The target is a STAS domain-containing protein from Amycolatopsis magusensis.

Target sequence: MNTLTVATKTSSEGAVLVVAGDLDFASAPLVREALEGVQVTAGQSLVLDLGGMTFCDSGGLTALVAARHQAVEAGAEIVLAAVPEHTRRILKLVGLESLFVLRPQA

Starting nanobody, numbered sequentially along its chain: QVQLQESGGGLVQAGGSLRLSCAASAAIDPAAVMGWYRQAPGKERAAAAAALSEDLTVAADSVKGRFTISRDNAKNTVYLQMNSLKPEDTAVYYCAALELSPGLTRYWGQGTQVTVSS

Computed backbone of the complex, before any changes:
């Protein structure tokens, strides 16, 4: 089990949340808390850098959807960067893949 | 080992409604994703809607606003309310449970036919 960390970076282009560790029911609130400190606007992007994420369950998926909801409400693009192959397969199987822009790197 | 059984399919005119139910033979992990998938003639099976929890659901763009998934973990049951049905919604609908831990395991139901006539 890897402790989840979330680091936020902001710029004129929007925000990047760097997520590392296990993203699950217990740790998903940390992502939601980080999102509360983020403001994005139309034309910007909200990027979740998932390159350091080591695990994701349905609680983790709810955090990704929460980030999307925030971006869409602001008129911003929602991007998942460096999605681990295990998680990418899960997104495809559950039908969530099309809800995000996927990039190989942040 | 979990068995999923769909019900509620049938023939309906365009603009009509159907409600699908999916009963599980045993308790499903609350952390599992429950979903409805559909396969139209000559097409691959595709996700229609998924319930990530009792309170958080997603739907494919083609059915958004028309289909509503819900899950009742206490009853081990998932529902799909289908409104404003169109002929292109004609397909076999499958219930699925996706358990994400410890490994990735997906259980399928046997499918129920939905036919929407013009």

All structures and effects on binding here come from computation, and none was measured in an experiment.

Q: The starting nanobody cannot be placed reliably on the target, so its residues have no known partners. What does V33L/V58A do, in CDR1 and CDR2?

A: It is predicted to destabilize the complex. One hydrophobic side chain grows and another shrinks, but the placement remains uncertain and neither can be singled out.

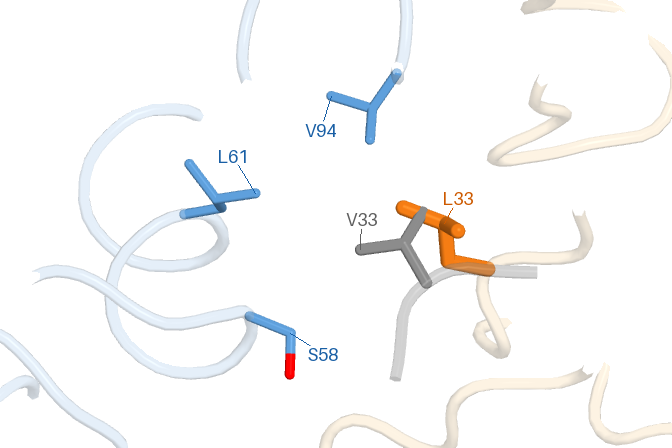
V33L near target Ser58, Leu61 and Val94, with the old side chain gray, the new one orange and target residues blue. The close-ups each come from a single predicted structure, whose polar contacts are dashed; some don't hold up in repeat predictions, and the text doesn't count them.

Q: How does the starting design respond to L56H/L100G, which replaces leucines in CDR2 and CDR3?

A: The pair is predicted to be deleterious. Histidine is more polar than leucine and glycine has no side chain, so lost hydrophobic surface is a possible cause, though no dependable contacts confirm it.

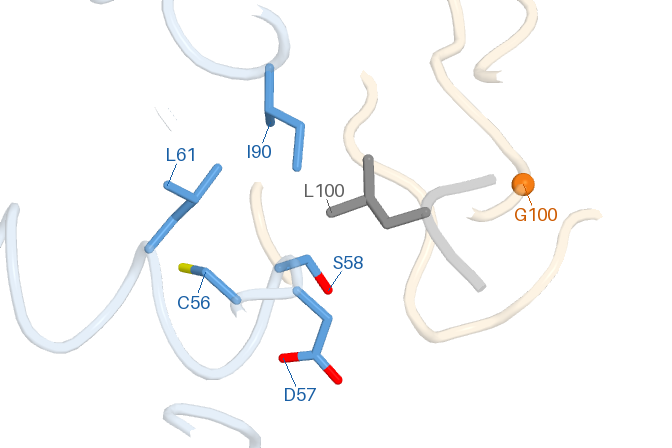
L100G with target Asp57, Ser58, Leu61 and Ile90.

Q: What about V58D/L104F, an acid in CDR2 and an aromatic ring in CDR3?

A: This variant is predicted to destabilize the complex, and its placement is still unresolved. Burying a charge or accommodating a ring could each be costly.

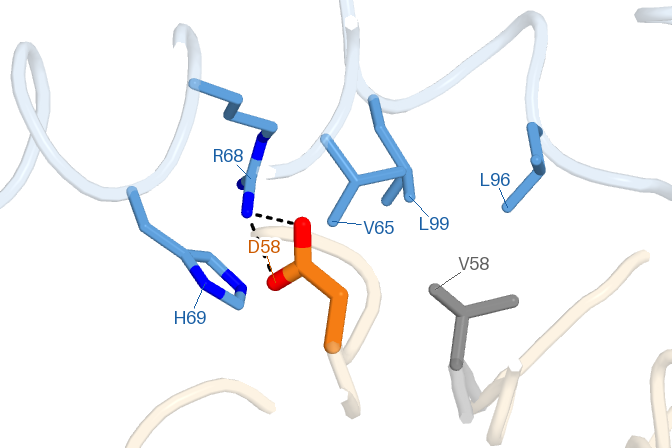
V58D with target Val65, Arg68, His69, Leu96 and Leu99.

Q: L52G alone removes a CDR2 side chain. What follows?

A: The change is predicted to be deleterious. Glycine gives up hydrophobic bulk and loosens the backbone, and either effect could matter.

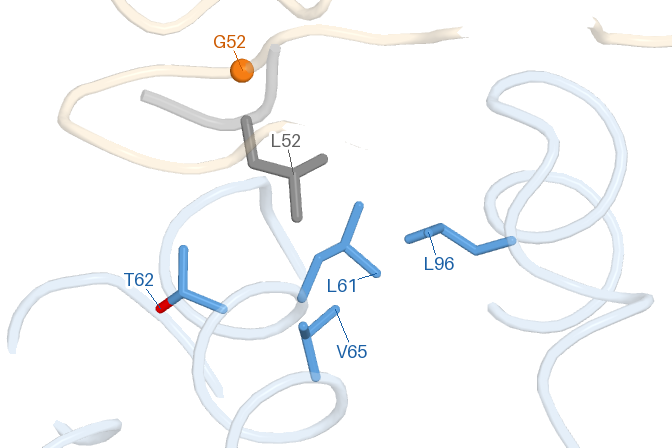
L52G with target Leu61, Thr62, Val65 and Leu96.

Q: A31D/T105L adds a charge to CDR1 and a hydrophobic group to CDR3. How does it compare with the start?

A: It is predicted to be roughly neutral and is not kept. Both changes may be tolerated, or they may cancel; the uncertain structure cannot tell us.

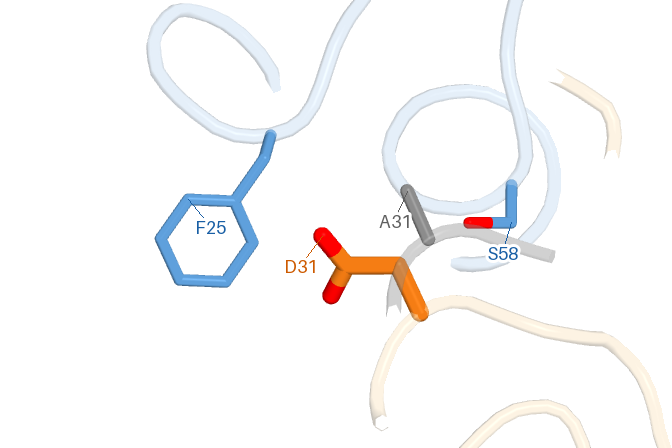
A31D with target Phe25 and Ser58.

Q: What happens when V33S/L104D makes a CDR1 valine and a CDR3 leucine polar?

A: Together they are predicted to destabilize the complex. Serine and aspartate cost more to take out of water, which may contribute, but no reliable interface emerges to check this.

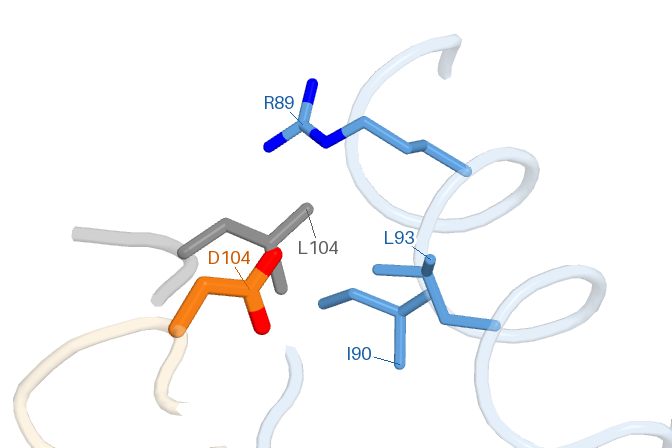
L104D with target Arg89, Ile90 and Leu93.

Q: L52Y puts a larger, aromatic residue in CDR2. How does it fare?

A: Tyrosine is predicted to be deleterious. Since glycine also loses to leucine, the position may need an intermediate size, an inference made without trustworthy contacts.

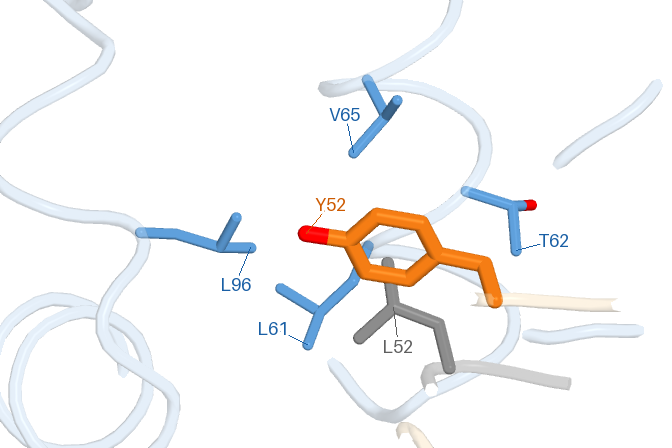
L52Y with target Leu61, Thr62, Val65 and Leu96.

Q: What is the effect of A31I/S101T, which places β-branched residues in CDR1 and CDR3?

A: The variant is predicted to destabilize the complex. Branching near the backbone can restrict loop shape, but the binding mode stays unclear and the cause is unknown.

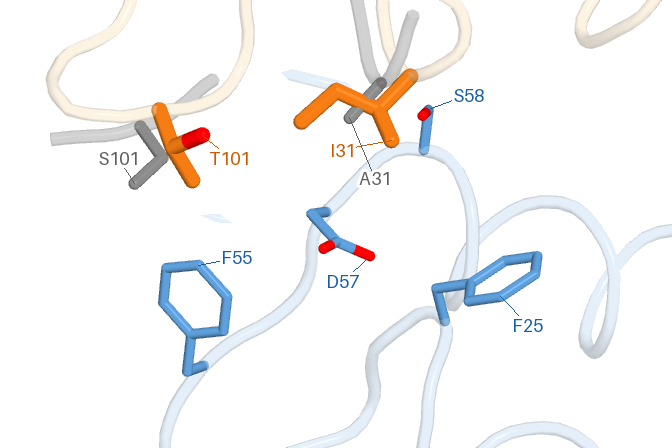
A31I/S101T with target Phe25, Phe55, Asp57 and Ser58.

Q: V33T/L56Q introduces polar groups into CDR1 and CDR2 with little difference in size. What results?

A: The combination is predicted to be deleterious. Retaining approximate size appears insufficient, though no credible contacts show which change is responsible.

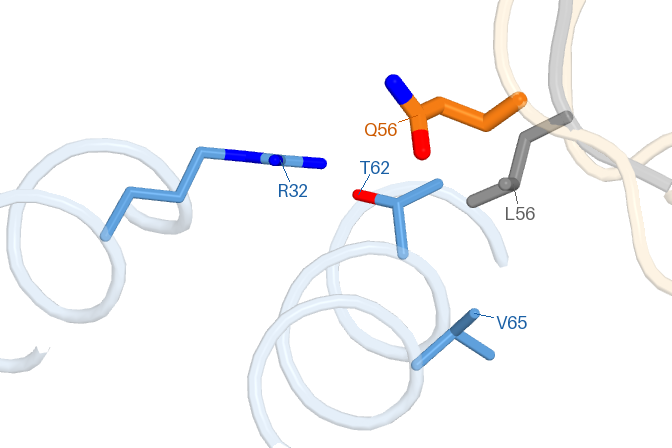
L56Q with target Arg32, Thr62 and Val65.

Q: And L56R alone, giving CDR2 a long, positively charged side chain?

A: Arginine is predicted to destabilize the complex. Its length or charge may be unwelcome, but the nanobody's position remains too doubtful to say.

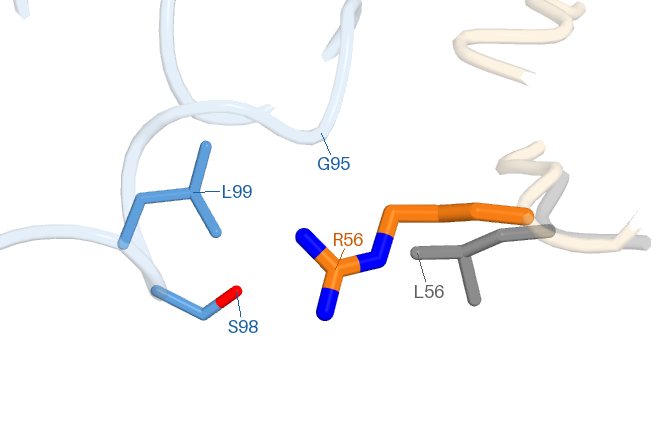
L56R with target Gly95, Ser98 and Leu99, the old binder overlaid on the new pose.

Q: What does trimming a CDR3 leucine to a methyl group, L100A, do?

A: It is predicted to be deleterious, and the start remains the running best. Because this change stands alone, it suggests that the nanobody's Leu100 contributes useful bulk, although its partners are unresolved.

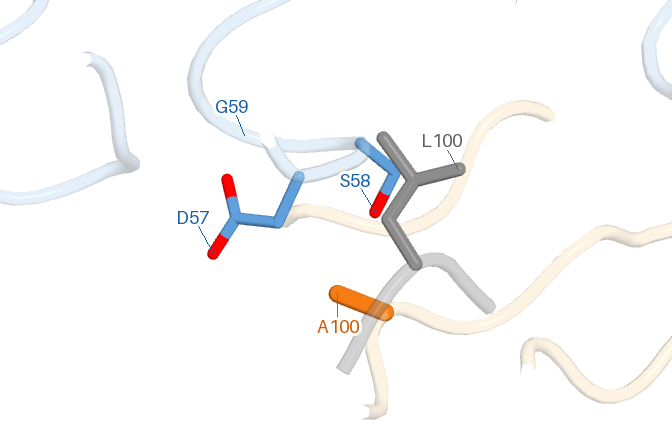
L100A with target Asp57, Ser58 and Gly59, the old binder overlaid on the new pose.

Q: L56S replaces the CDR2 leucine, which has no established partner, with a small polar residue. What happens?

A: Serine is predicted to stabilize the complex, and this variant becomes the running best. The nanobody now has a credible placement, with its Ser56 against the target's helical Thr62. A short side chain may let CDR2 settle beside the helix where leucine or arginine fits less well.

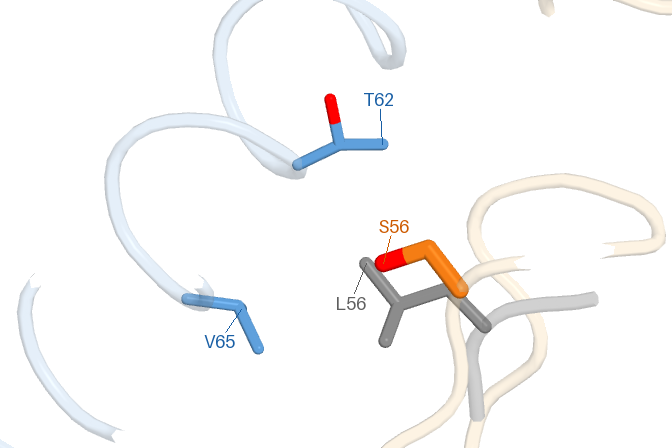
L56S with target Thr62 and Val65.

Q: In the running best, Ala31 in CDR1 rests against target Phe25 and makes a backbone hydrogen bond to target Ser58. Ala50 in CDR2 grazes target Val94. What does A31N/A50V do?

A: The pair is predicted to be strongly beneficial, and both changes are carried forward. Asn31 keeps the backbone bond but loses the Phe25 contact, while Val50 reaches target Leu96. The nanobody's framework Tyr37 shifts its hydrogen bond from the backbone of target Leu93 to that of Val94, and also leans on Val94. The nanobody's Val58 loses contact with Leu96. Better filling of this hydrophobic patch is a plausible reason, but the gain cannot be assigned to either change alone.

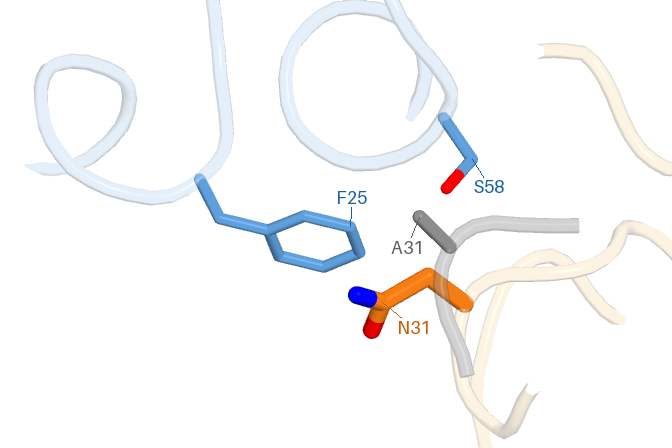
A31N with target Phe25 and Ser58.

Q: The nanobody's Asn31 bonds through its backbone to target Ser58, and its Leu98 in CDR3 lies against target Leu93 and Val94. How does N31Q/L98I compare?

A: It is predicted to stabilize the complex and becomes the running best. Gln31 and Ile98 keep the same partners, so the contacts do not explain the gain. Isoleucine's different branching might fit the hydrophobic surface more closely, but glutamine could equally contribute.

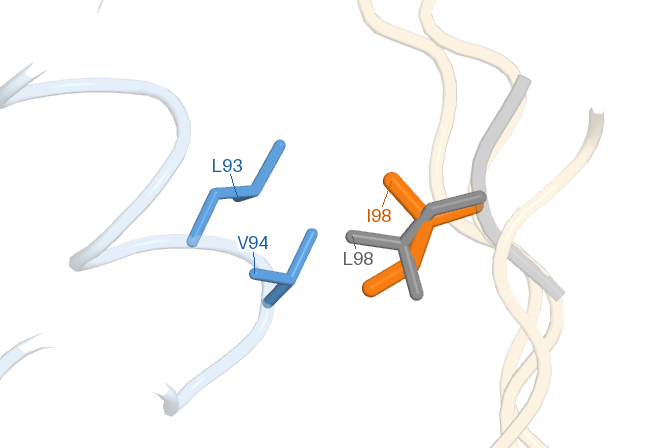
L98I with target Leu93 and Val94.

Q: The nanobody's Ser56 touches target Thr62, and its Leu100 sits against target Asp57, Ser58 and Ile90. What comes of S56G/L100K?

A: This variant is predicted to be deleterious and is set aside. Lys100 forms a salt bridge with Asp57 but gives up the leucine's packing, and Gly56 only brushes Thr62. The nanobody's Val58 gains target Leu96 but leaves target His69, which also loses its hydrogen bond to the backbone of the nanobody's Thr57. An exposed salt bridge competes with water and probably cannot repay these losses.

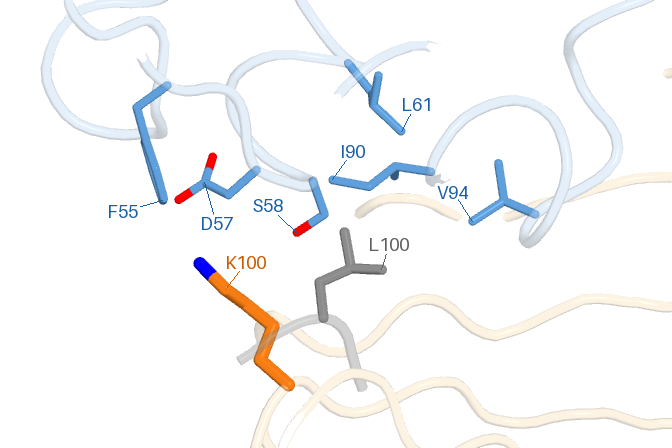
L100K with target Asp57, Ser58, Leu61 and Ile90.

Q: Leu52 in CDR2 nestles among target Leu61, Thr62, Val65 and Leu96. What does L52Q do to the running best?

A: It is predicted to destabilize the complex severely, and the nanobody can no longer be placed with confidence. A polar amide probably lacks partners in this largely hydrophobic site. Together with the glycine and tyrosine variants, this suggests a need for both leucine's size and its nonpolar character.

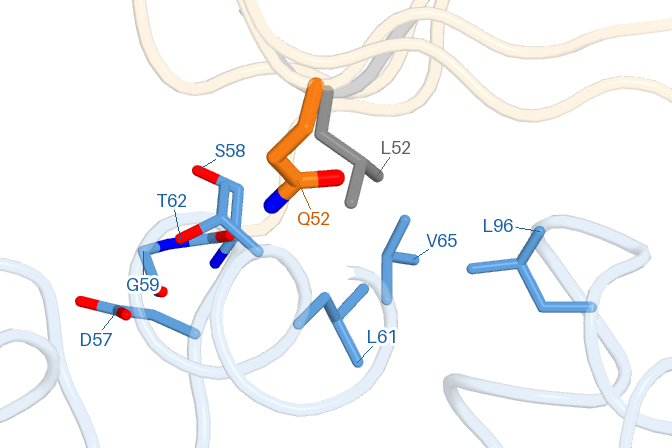
L52Q overlaid on the earlier design's pose, with target Leu61, Thr62, Val65 and Leu96.

Q: In CDR2, Ser56 meets target Thr62, while Val58 contacts target Val65, His69 and Leu99. What is the effect of S56L/V58F?

A: The pair is predicted to be strongly deleterious. Leu56 still touches Thr62, and Phe58 contacts Leu96 and Leu99 but not Val65 or His69. Elsewhere in the nanobody, Val50 loses target Leu96, Leu52 loses target Val65, and Thr57 loses its backbone bond to His69. The added bulk probably displaces CDR2. Leucine was already less favorable than serine at position 56, so phenylalanine need not account for the whole loss.

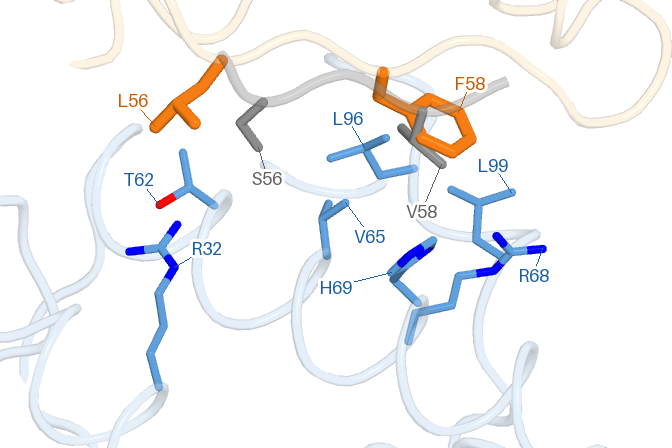
S56L/V58F with target Thr62, Val65, His69, Leu96 and Leu99.

Q: Val33 in CDR1 lies against target Val94, and Leu100 in CDR3 against target Asp57, Ser58 and Ile90. How does V33W/L100R fare?

A: It is predicted to destabilize the complex greatly. Trp33 spreads over target Ser58, Leu61, Ile90 and Val94, and both new residues hydrogen-bond to Ser58. However, Leu100's packing is gone, the nanobody's Thr57 and Val58 lose their contacts with target His69, and its Leu104 leaves Ile90. The larger side chains may gain local contacts by prying the rest of the interface apart.

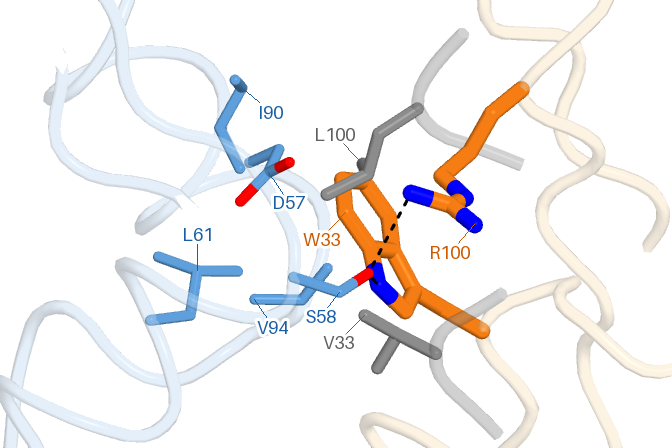
V33W/L100R with target Asp57, Ser58, Leu61, Ile90 and Val94.

The best design overall carries A31Q/A50V/L56S/L98I. It is predicted to form a far more stable complex than the start, with a confidently modelled interface.

Final sequence: QVQLQESGGGLVQAGGSLRLSCAASAAIDPQAVMGWYRQAPGKERAAAAVALSEDSTVAADSVKGRFTISRDNAKNTVYLQMNSLKPEDTAVYYCAAIELSPGLTRYWGQGTQVTVSS

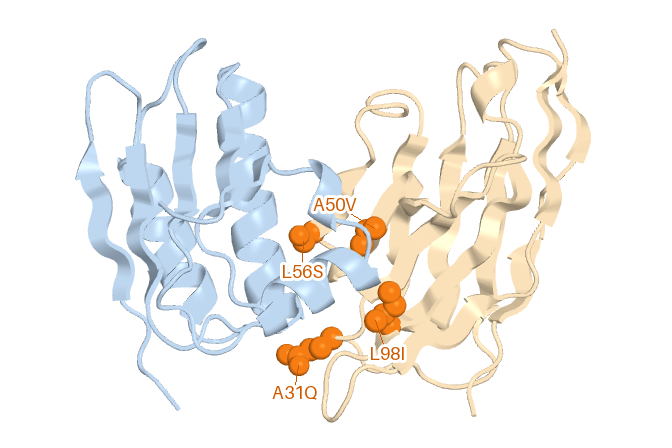
The final complex, with the target pale blue, the nanobody pale orange and side chains that differ from the start as orange spheres.

For this target, the predictions favor medium-sized aliphatic side chains against a mostly helical, hydrophobic surface. The nanobody's Leu52 has the clearest support, sitting among target Leu61, Thr62, Val65 and Leu96. Beside it, Val50 covers target Leu96 and Val58 meets target Val65, His69 and Leu99. The nanobody's Val33, Ile98, Leu100 and Leu104 together cover target Ile90, Leu93 and Val94. Position 56 favors a small residue, serine, next to target Thr62.

Polar contacts complete the modelled interface. The backbones of the nanobody's Gln31 and Thr57 bond to target Ser58 and His69, its Tyr37 and Arg106 bond to the target backbone at Val94 and Leu93, and its Asp61 pairs with target Arg68. Of these nanobody positions, only 31 was varied.

The predictions disfavor removing, enlarging or making polar the side chain at nanobody position 52, shortening Leu100, and placing leucine or arginine at 56. Paired changes also argue, less directly, against aromatic bulk at 33 or 58 and positive charge at 100. A new salt bridge or hydrogen bond is not favored when it comes at the expense of the surrounding fit.